# Side-chain requirements of a minibinder against sulredoxin

The target is sulredoxin from Methanomicrobiales: MAPSQSTMLGSVKDIPVGDMNVAKAGDREILLIHLDDGMYALDNFCIHGGCRISNGKLVGETLRCLCHGSVFNVKTGEVLDGPAPSPQPTYSVFVKNGEIFLAP

The starting design is a 92-residue minibinder: MSRFEELLEKAARGELSEEEEWELMIYGAEFFRAGLPFSFDEEFREAVDRVRRLVYKLGEYESRREAAEALRRFIREDEAGRRIYERFLRRQ

Computed backbone of the complex, before any changes:
């Protein structure tokens, strides 16, 4: 678990509470979501149809993909409303001195 | 004793190496993530929030020792803390 594998995704100051931003980690696009109680991370490509959910609608702790209308819980990836067949992948992230890192 | 517990103990004593500091934060993120499904249960909401706050404080040099000691107590002595920690261990 060497630190050389902890990818820096961005700074907390650049993502106001209530906002989202897309970060790249290798071949992955990671959607960072700043909620009132912390920073959360989802895979940016909808598990159902592959649309970028960064183009979707964030309401509270839920995120609606606009292609087919799947709704996900931001914190857990759980499907709250279909058609997505399984949870949206999530990532572990942490903040160290105001910077956001992807845990390997 | 898990590696996370070893790192928390070292953190509480101020004995982390630089690499161990990063390792601690990686485990802290996984511990917080292990607690997130419990947030659907009102009984656990405060416990999940406490984990979030304590893991954040691990990332700040000035609060790290106190946060580590608080996490050690939470894992050992709090029923909700133990439940979250058991899930964390299963995911390792």
């Amino acid at each position: 678990m060497a630190p050389s594998q902890s990818t820096m995704l961005g700074s907390v100051k650049d993502i106001p509470v209530g906002d989202m931003n897309v970060a790249k980690a290798g071949d992955r696009e990671i959607l960072l979501i700043h909620l009132d109680d912390g920073m959360y991370a989802l895979d940016n490509f909808c598990i159902h149809g592959g649309c970028r959910i960064s183009n979707g609608k964030l309401v509270g702790e839920t995120l609606r993909c606009l292609c087919h209308g799947s709704v996900f819980n931001v914190k857990t990836g759980e499907v709250l409303d279909g058609p997505a067949p399984s949870p949206q992948p999530t990532y572990s992230v942490f903040v160290k001195n105001g910077e956001i890192f992807l845990a390997p | 004793m898990s590696r996370f517990e070893e790192l928390l103990e070292k953190a509480a004593r101020g004995e982390l190496s630089e690499e161990e500091e990063w390792e601690l934060m990686i485990y802290g993120a996984e511990f917080f993530r292990a607690g997130l499904p419990f947030s659907f249960d009102e009984e656990f909401r405060e416990a999940v929030d406490r984990v979030r706050r304590l893991v954040y404080k691990l990332g700040e040099y000035e609060s790290r020792r106190e946060a580590a000691e608080a996490l050690r107590r939470f894992i050992r002595e709090d029923e909700a803390g133990r439940r979250i920690y058991e899930r964390f261990l299963r995911r390792q």

The site combines strands and loops of the target. Its strands present Y40, F94, V95, K96 and F101, while its loops supply P3, P104, the polar S92 and N97, and the charged D36, D37, E61, K75 and E78. The binder meets this surface mainly through helices 2 and 3.

All structures and changes in binding described here are computed predictions, not laboratory measurements. Each round modifies the incumbent, the best design so far, and its substitutions are carried forward only if the variant replaces it.

## Round 1: F32Y

Once F32Y is in the sequence, predicted affinity is higher. Both rings rest against target Y40, and the added hydroxyl forms no evident hydrogen bond. The benefit may be indirect, since contacts shift elsewhere: binder D49 gains a salt bridge with target K75, while binder E30 loses its hydrogen bond to target S92. This variant becomes the incumbent.

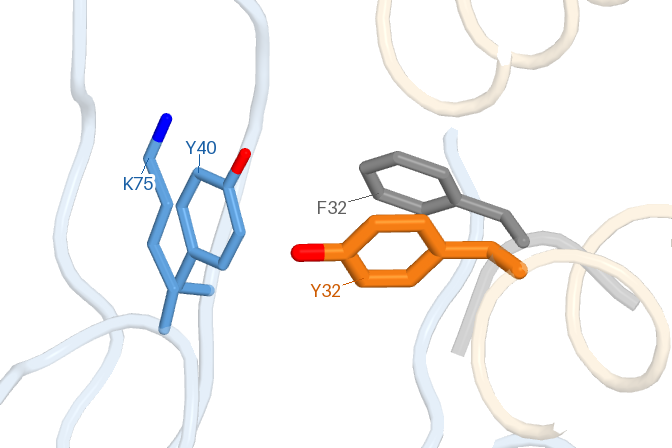
F32Y is shown with the old side chain in gray, the new one in orange, and target Y40 and K75 in blue. Only one of the repeated predictions is pictured each time, with dashes for its possible hydrogen bonds; the text counts only contacts that most of the models share.

## Round 2: M25Y/R33N/R53D

Modeled together, M25Y/R33N/R53D appear to impair binding severely. In the incumbent, M25 lies against target F94 and K96, R33 grazes target S92, and R53 rests on target D37. The variant cannot be placed reliably. An aspartate near target D37 could be repelled, but the three effects cannot be separated.

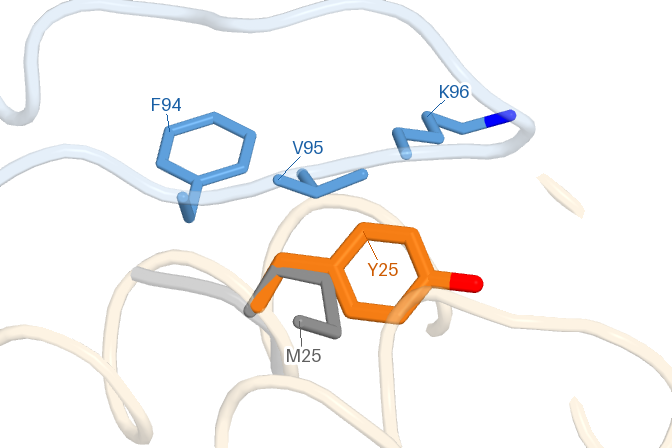
M25Y is shown with target F94, V95 and K96.

## Round 3: E18R/Y61Q

E18R/Y61Q makes predicted binding much weaker. Binder E18 has no lasting contact, whereas Y61, on helix 4, leans on target N97 and hydrogen-bonds to it. No dependable complex emerges for the variant, so either the lost ring or the reversed charge could be responsible.

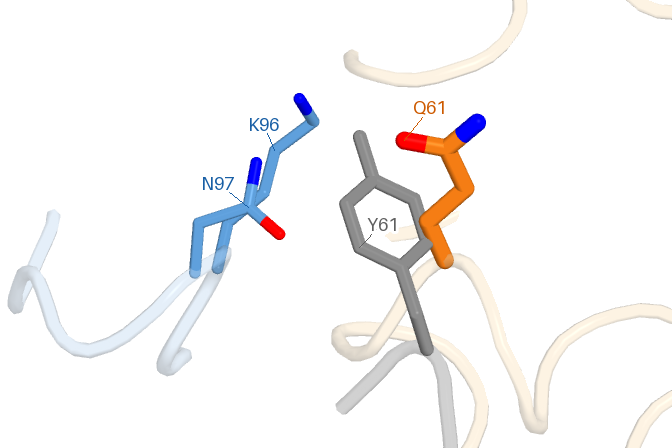
Y61Q is shown with target K96 and N97.

## Round 4: S39Y/Y56M

With S39Y/Y56M, computed affinity is greatly improved. Binder S39 only brushes target T76, but tyrosine reaches far enough to lie against target K75 and T76 and hydrogen-bond to target E61. On helix 3, M56 preserves the old ring's contacts with target G38 and V95. The added contacts suggest a larger role for Y39, although neither substitution is tested alone. Both enter the incumbent.

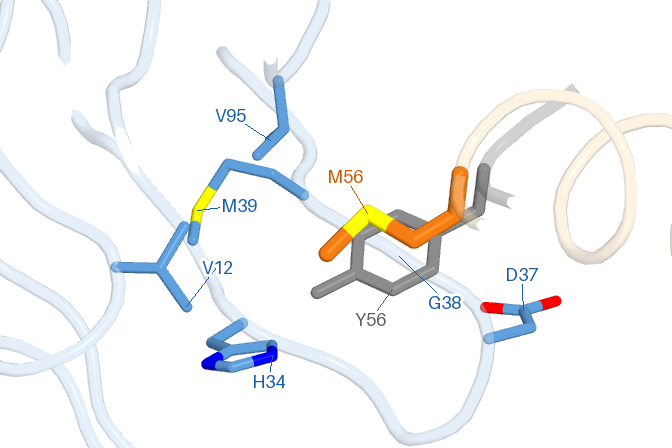
Y56M is shown with target residues including D37, G38 and V95.

## Round 5: M25I

Applied to this binder, M25I is predicted to be highly detrimental. Methionine lies across target F94 and K96, and the isoleucine variant has no reliable bound arrangement. As both are hydrophobic, shape probably matters: a flexible, unbranched chain may fit where a shorter, β-branched one cannot.

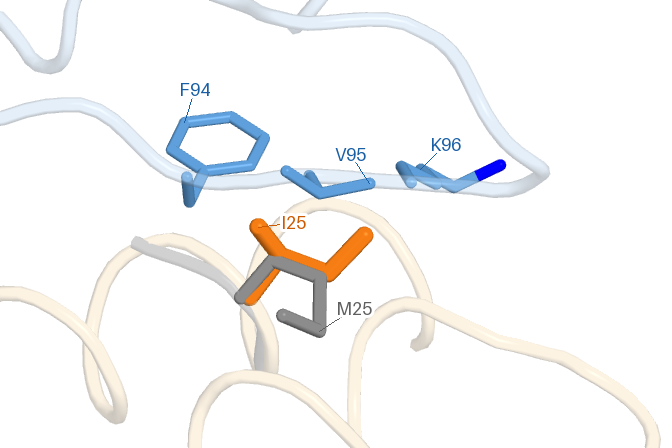
M25I is overlaid on the earlier design's pose beside target F94, V95 and K96.

## Round 6: W22Y/Y39E/Y61N

Once W22Y/Y39E/Y61N is introduced, affinity is expected to be lower. Binder Y22 keeps tryptophan's contacts with target P3, F94, K96 and F101 but loses target A2. Binder E39 trades tyrosine's packing and hydrogen bond for a salt bridge with target K75, placing its negative charge near target E61. Binder N61 hydrogen-bonds to target N97, which Y61 now only skims. Lost packing and repulsion plausibly outweigh the new polar contacts.

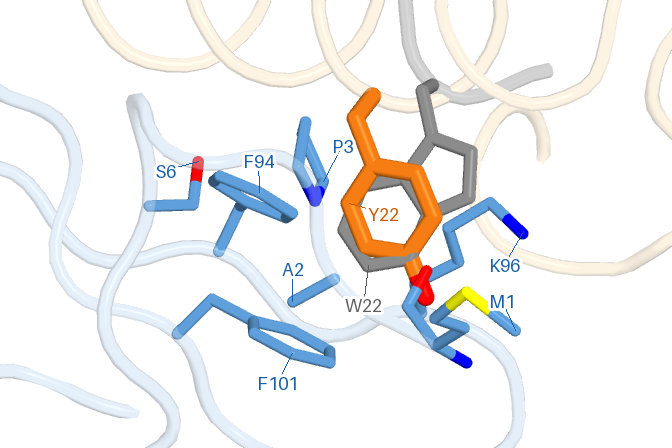
W22Y is shown with target residues including A2, P3, F94, K96 and F101.

## Round 7: W22Y/Y39F/R53E

The combination modeled here is W22Y/Y39F/R53E, and it appears to weaken binding sharply. Phenylalanine lacks the hydroxyl that binder Y39 offers target E61, and R53E puts an acid where arginine meets target D37. The variant's placement is uncertain. Since W22Y permits a defined complex in round 6, its companions may contribute to this larger decline.

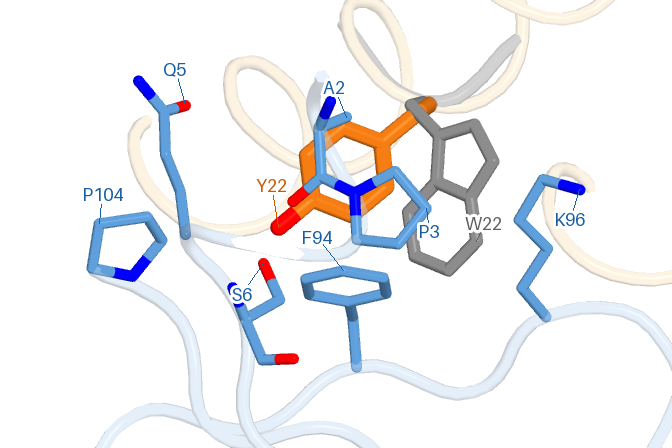
W22Y is overlaid on the earlier design's pose near target P3, F94 and K96.

## Round 8: W22D/A29I

W22D/A29I makes modeled binding far weaker. Aspartate forms a salt bridge with target K96 but gives up tryptophan's broad coverage of target A2, P3, F94, K96 and F101. Binder I29 presses on target S92, which alanine scarcely reaches. A salt bridge is probably poor compensation for so much nonpolar contact, though added bulk at position 29 may also cost something.

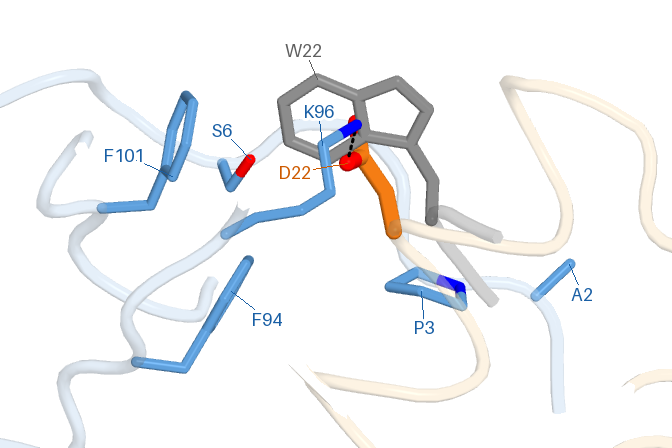
W22D is shown with target residues including P3, F94, K96 and F101.

## Round 9: F40K/D49K/R52M

With F40K/D49K/R52M, predicted affinity is improved. In a binder loop, K40 replaces phenylalanine's packing against target T76 and E78 with a salt bridge to E78. On helix 3, D49 pairs with target K75 but also sits near the acidic target D37 and E61; lysine gives up that pairing, removes the like charges and rests on D37. Binder M52 retains arginine's contacts with target D37, G38 and Y40.

Elsewhere, binder Y32 and Y39 gain hydrogen bonds to target Y40 and K75, respectively. Better charge matching is a reasonable explanation for the combined result, and all three substitutions join the incumbent.

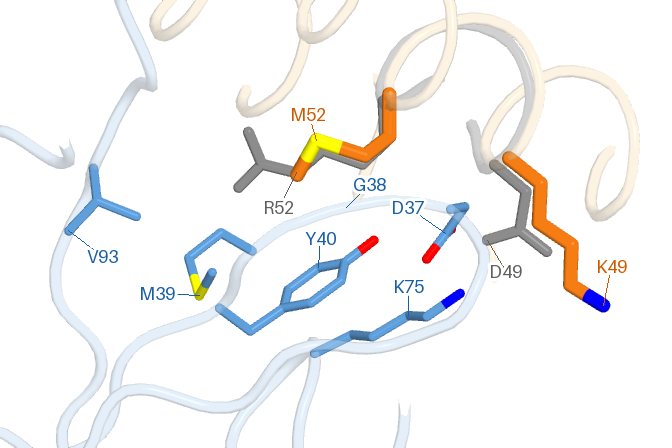
R52M and D49K are shown with target residues including D37, G38, Y40 and K75.

## Round 10: E18L/M52N/R53K

In this binder, E18L/M52N/R53K is predicted to be very harmful to binding. Position 18 still has no stable contact. Binder N52 hydrogen-bonds to target D37 and Y40 but loses methionine's packing against target G38 and Y40. Binder K53 hardly reaches target D37, whereas R53 shares a backbone hydrogen bond with it and a salt bridge with target D36. Preserving charge does not preserve these contacts, and a looser fit of helix 3 may explain the decline.

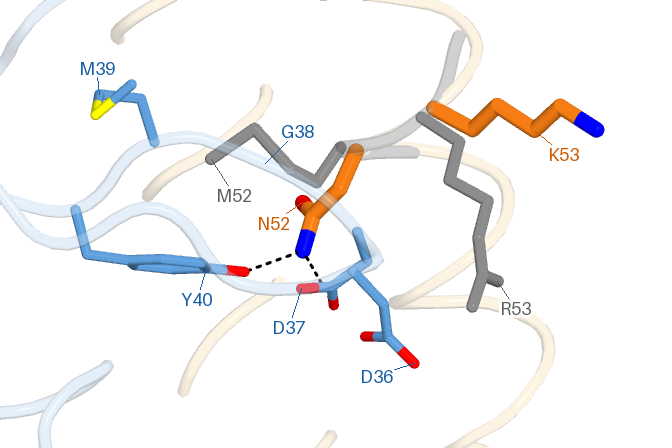
M52N and R53K are shown with target D36, D37, G38, M39 and Y40.

## Round 11: E60I

Once E60I is in place, computed affinity is much lower. Binder E60, in a loop, rests against target N97 and hydrogen-bonds to the backbone of target G98. Isoleucine's side chain cannot accept that bond and makes no persistent contact, which probably loosens this edge of the interface. Binder Y39 also loses some contact with target E61 and K75.

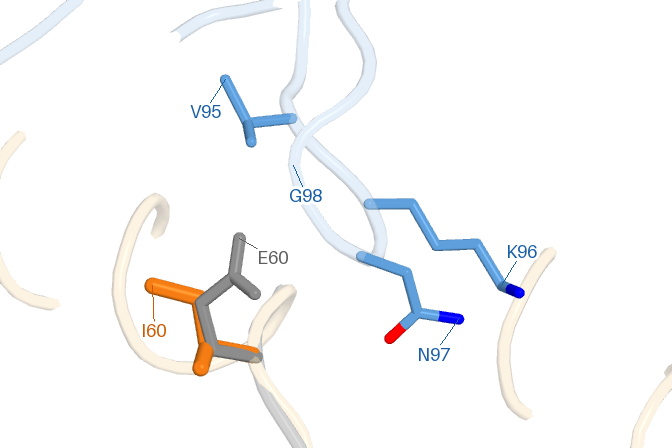
E60I is shown with target V95, K96, N97 and G98.

## Round 12: E60T

When E60T is modeled, it appears to impair binding greatly. Threonine only grazes target N97 and lacks glutamate's bond to target G98; a new contact between binder A29 and target F94 does not compensate. Together with round 11, this suggests that the position needs reach as well as polarity, and perhaps the charge itself.

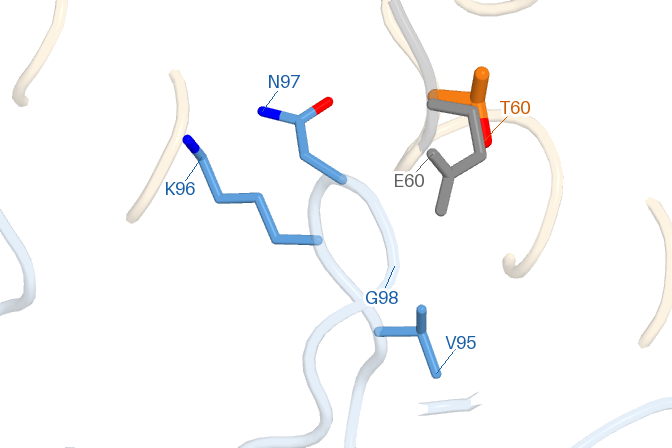
E60T is shown with target V95, K96, N97 and G98.

## Round 13: M25W

M25W makes predicted binding much weaker. No trustworthy complex shows what replaces methionine's contacts with target F94 and K96. The rigid indole may be too bulky, which, alongside M25I, points to a space that is selective for shape.

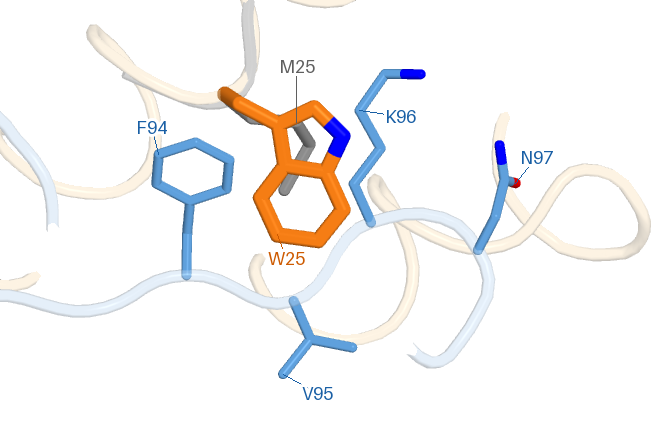
M25W is overlaid on the earlier design's pose beside target F94, V95, K96 and N97.

## Round 14: Y32F/R33E/K49R

With Y32F/R33E/K49R, modeled affinity worsens considerably. Binder F32 and E33 touch target Y40 and S92, respectively, but lose their predecessors' hydrogen bonds. Binder R49 exchanges lysine's contact with target D37 for a salt bridge with target E61, close to the positive target K75. Both the missing hydrogen bonds and this repulsion may contribute.

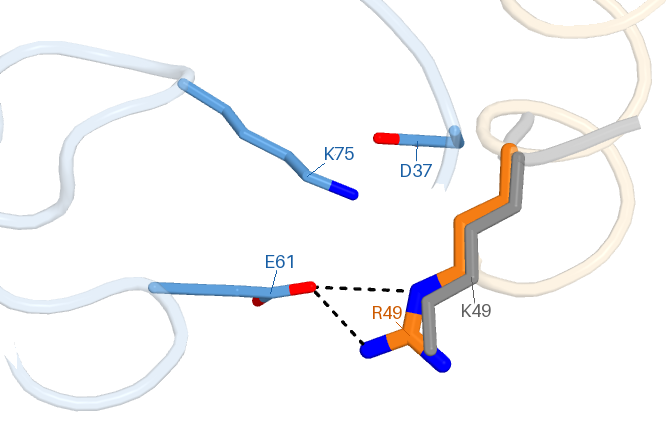
K49R is shown with target D37, E61 and K75.

## Round 15: M25Y/Y39S

Applied to the incumbent, M25Y/Y39S is predicted to be strongly detrimental. The variant has no well-defined position on the target. Serine is probably too short to reproduce the packing and hydrogen bonds of binder Y39 with target E61 and K75, while a ring at binder position 25 may crowd target F94 and K96.

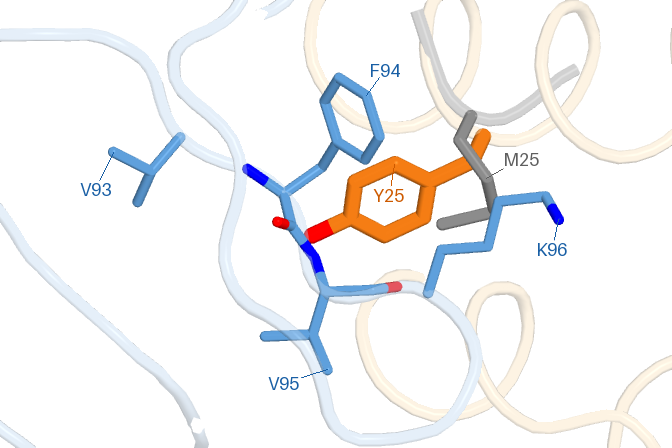
M25Y is overlaid on the earlier design's pose beside target V93, F94, V95 and K96.

## Round 16: W22Q/Y39H/M56T

Once W22Q/Y39H/M56T is present, affinity is expected to be far lower. The substitutions shrink the side chains that meet the target around F94, K75 and V95, respectively. Diminished packing is a plausible cause, but no reliable complex is available to confirm it.

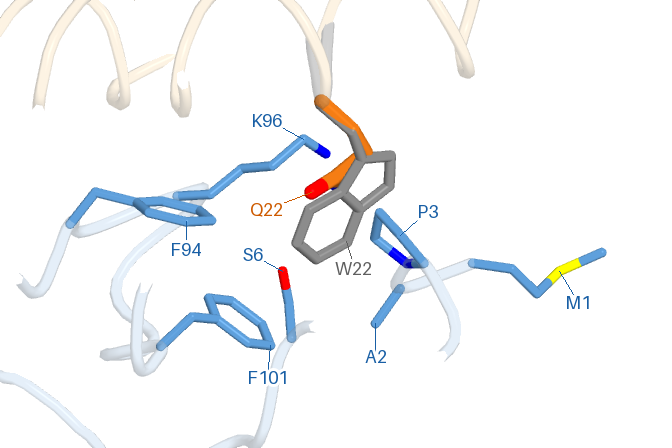
W22Q is overlaid on the earlier design's pose near target P3, F94, K96 and F101.

## Round 17: A29L/R33T

Modeled as a pair, A29L/R33T appears to damage binding severely. Binder A29 lightly touches target V93, F94 and A103, and binder R33 hydrogen-bonds to target S92. Leucine may overfill the gap and threonine may fall short of its partner, although the variant's geometry is too uncertain to tell.

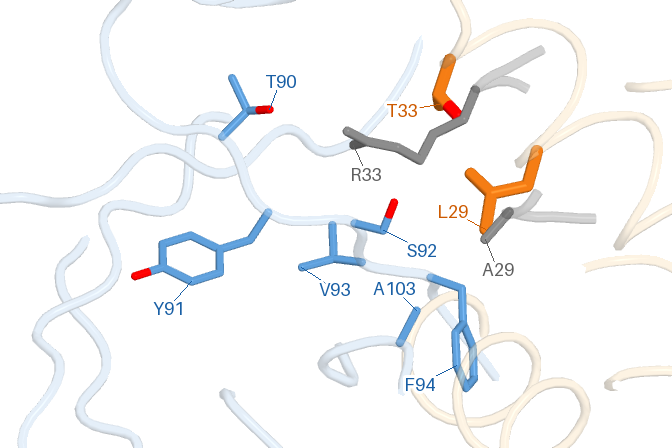
R33T and A29L are overlaid on the earlier design's pose near target S92, V93, F94 and A103.

## The resulting design and what the target favors

The best design is the round 9 variant, which carries F32Y/S39Y/F40K/D49K/R52M/Y56M and is predicted to bind far better than the start.

Its sequence is: MSRFEELLEKAARGELSEEEEWELMIYGAEFYRAGLPFYKDEEFREAVKRVMRLVMKLGEYESRREAAEALRRFIREDEAGRRIYERFLRRQ

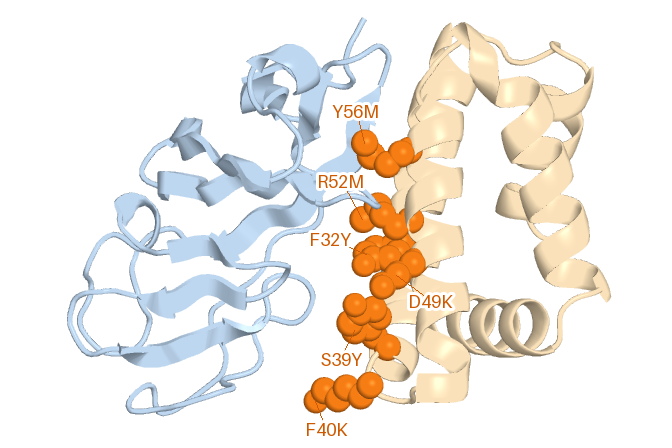
The final complex shows the target in pale blue and the binder in pale orange, with side chains that differ from the start as orange spheres.

The predictions favor a nonpolar center around target F94, covered by binder W22, M25 and I26. Position 22 appears to need a broad aromatic ring, and position 25 a slender, flexible chain. Further along helix 2, tyrosines at 32 and 39 combine packing with hydrogen bonding, the first at target Y40 and the second at target E61 and K75. The favored design also keeps a small residue at 29 and an arginine at 33 that reaches target S92.

Around this center, the predictions favor positive side chains facing the target's acidic loops: binder K40 at target E78, and binder K49 and R53 near target D36 and D37. Binder M52 and M56 cover the target surface around G38, and binder E60 reaches the backbone of target G98.

The clearest changes to avoid, because they are tested alone, are isoleucine or tryptophan at binder position 25 and isoleucine or threonine at 60. Combined substitutions argue more tentatively against small polar residues at 22 or 52, bulk at 29, loss of tyrosine at 39, and acids at 49 or 53.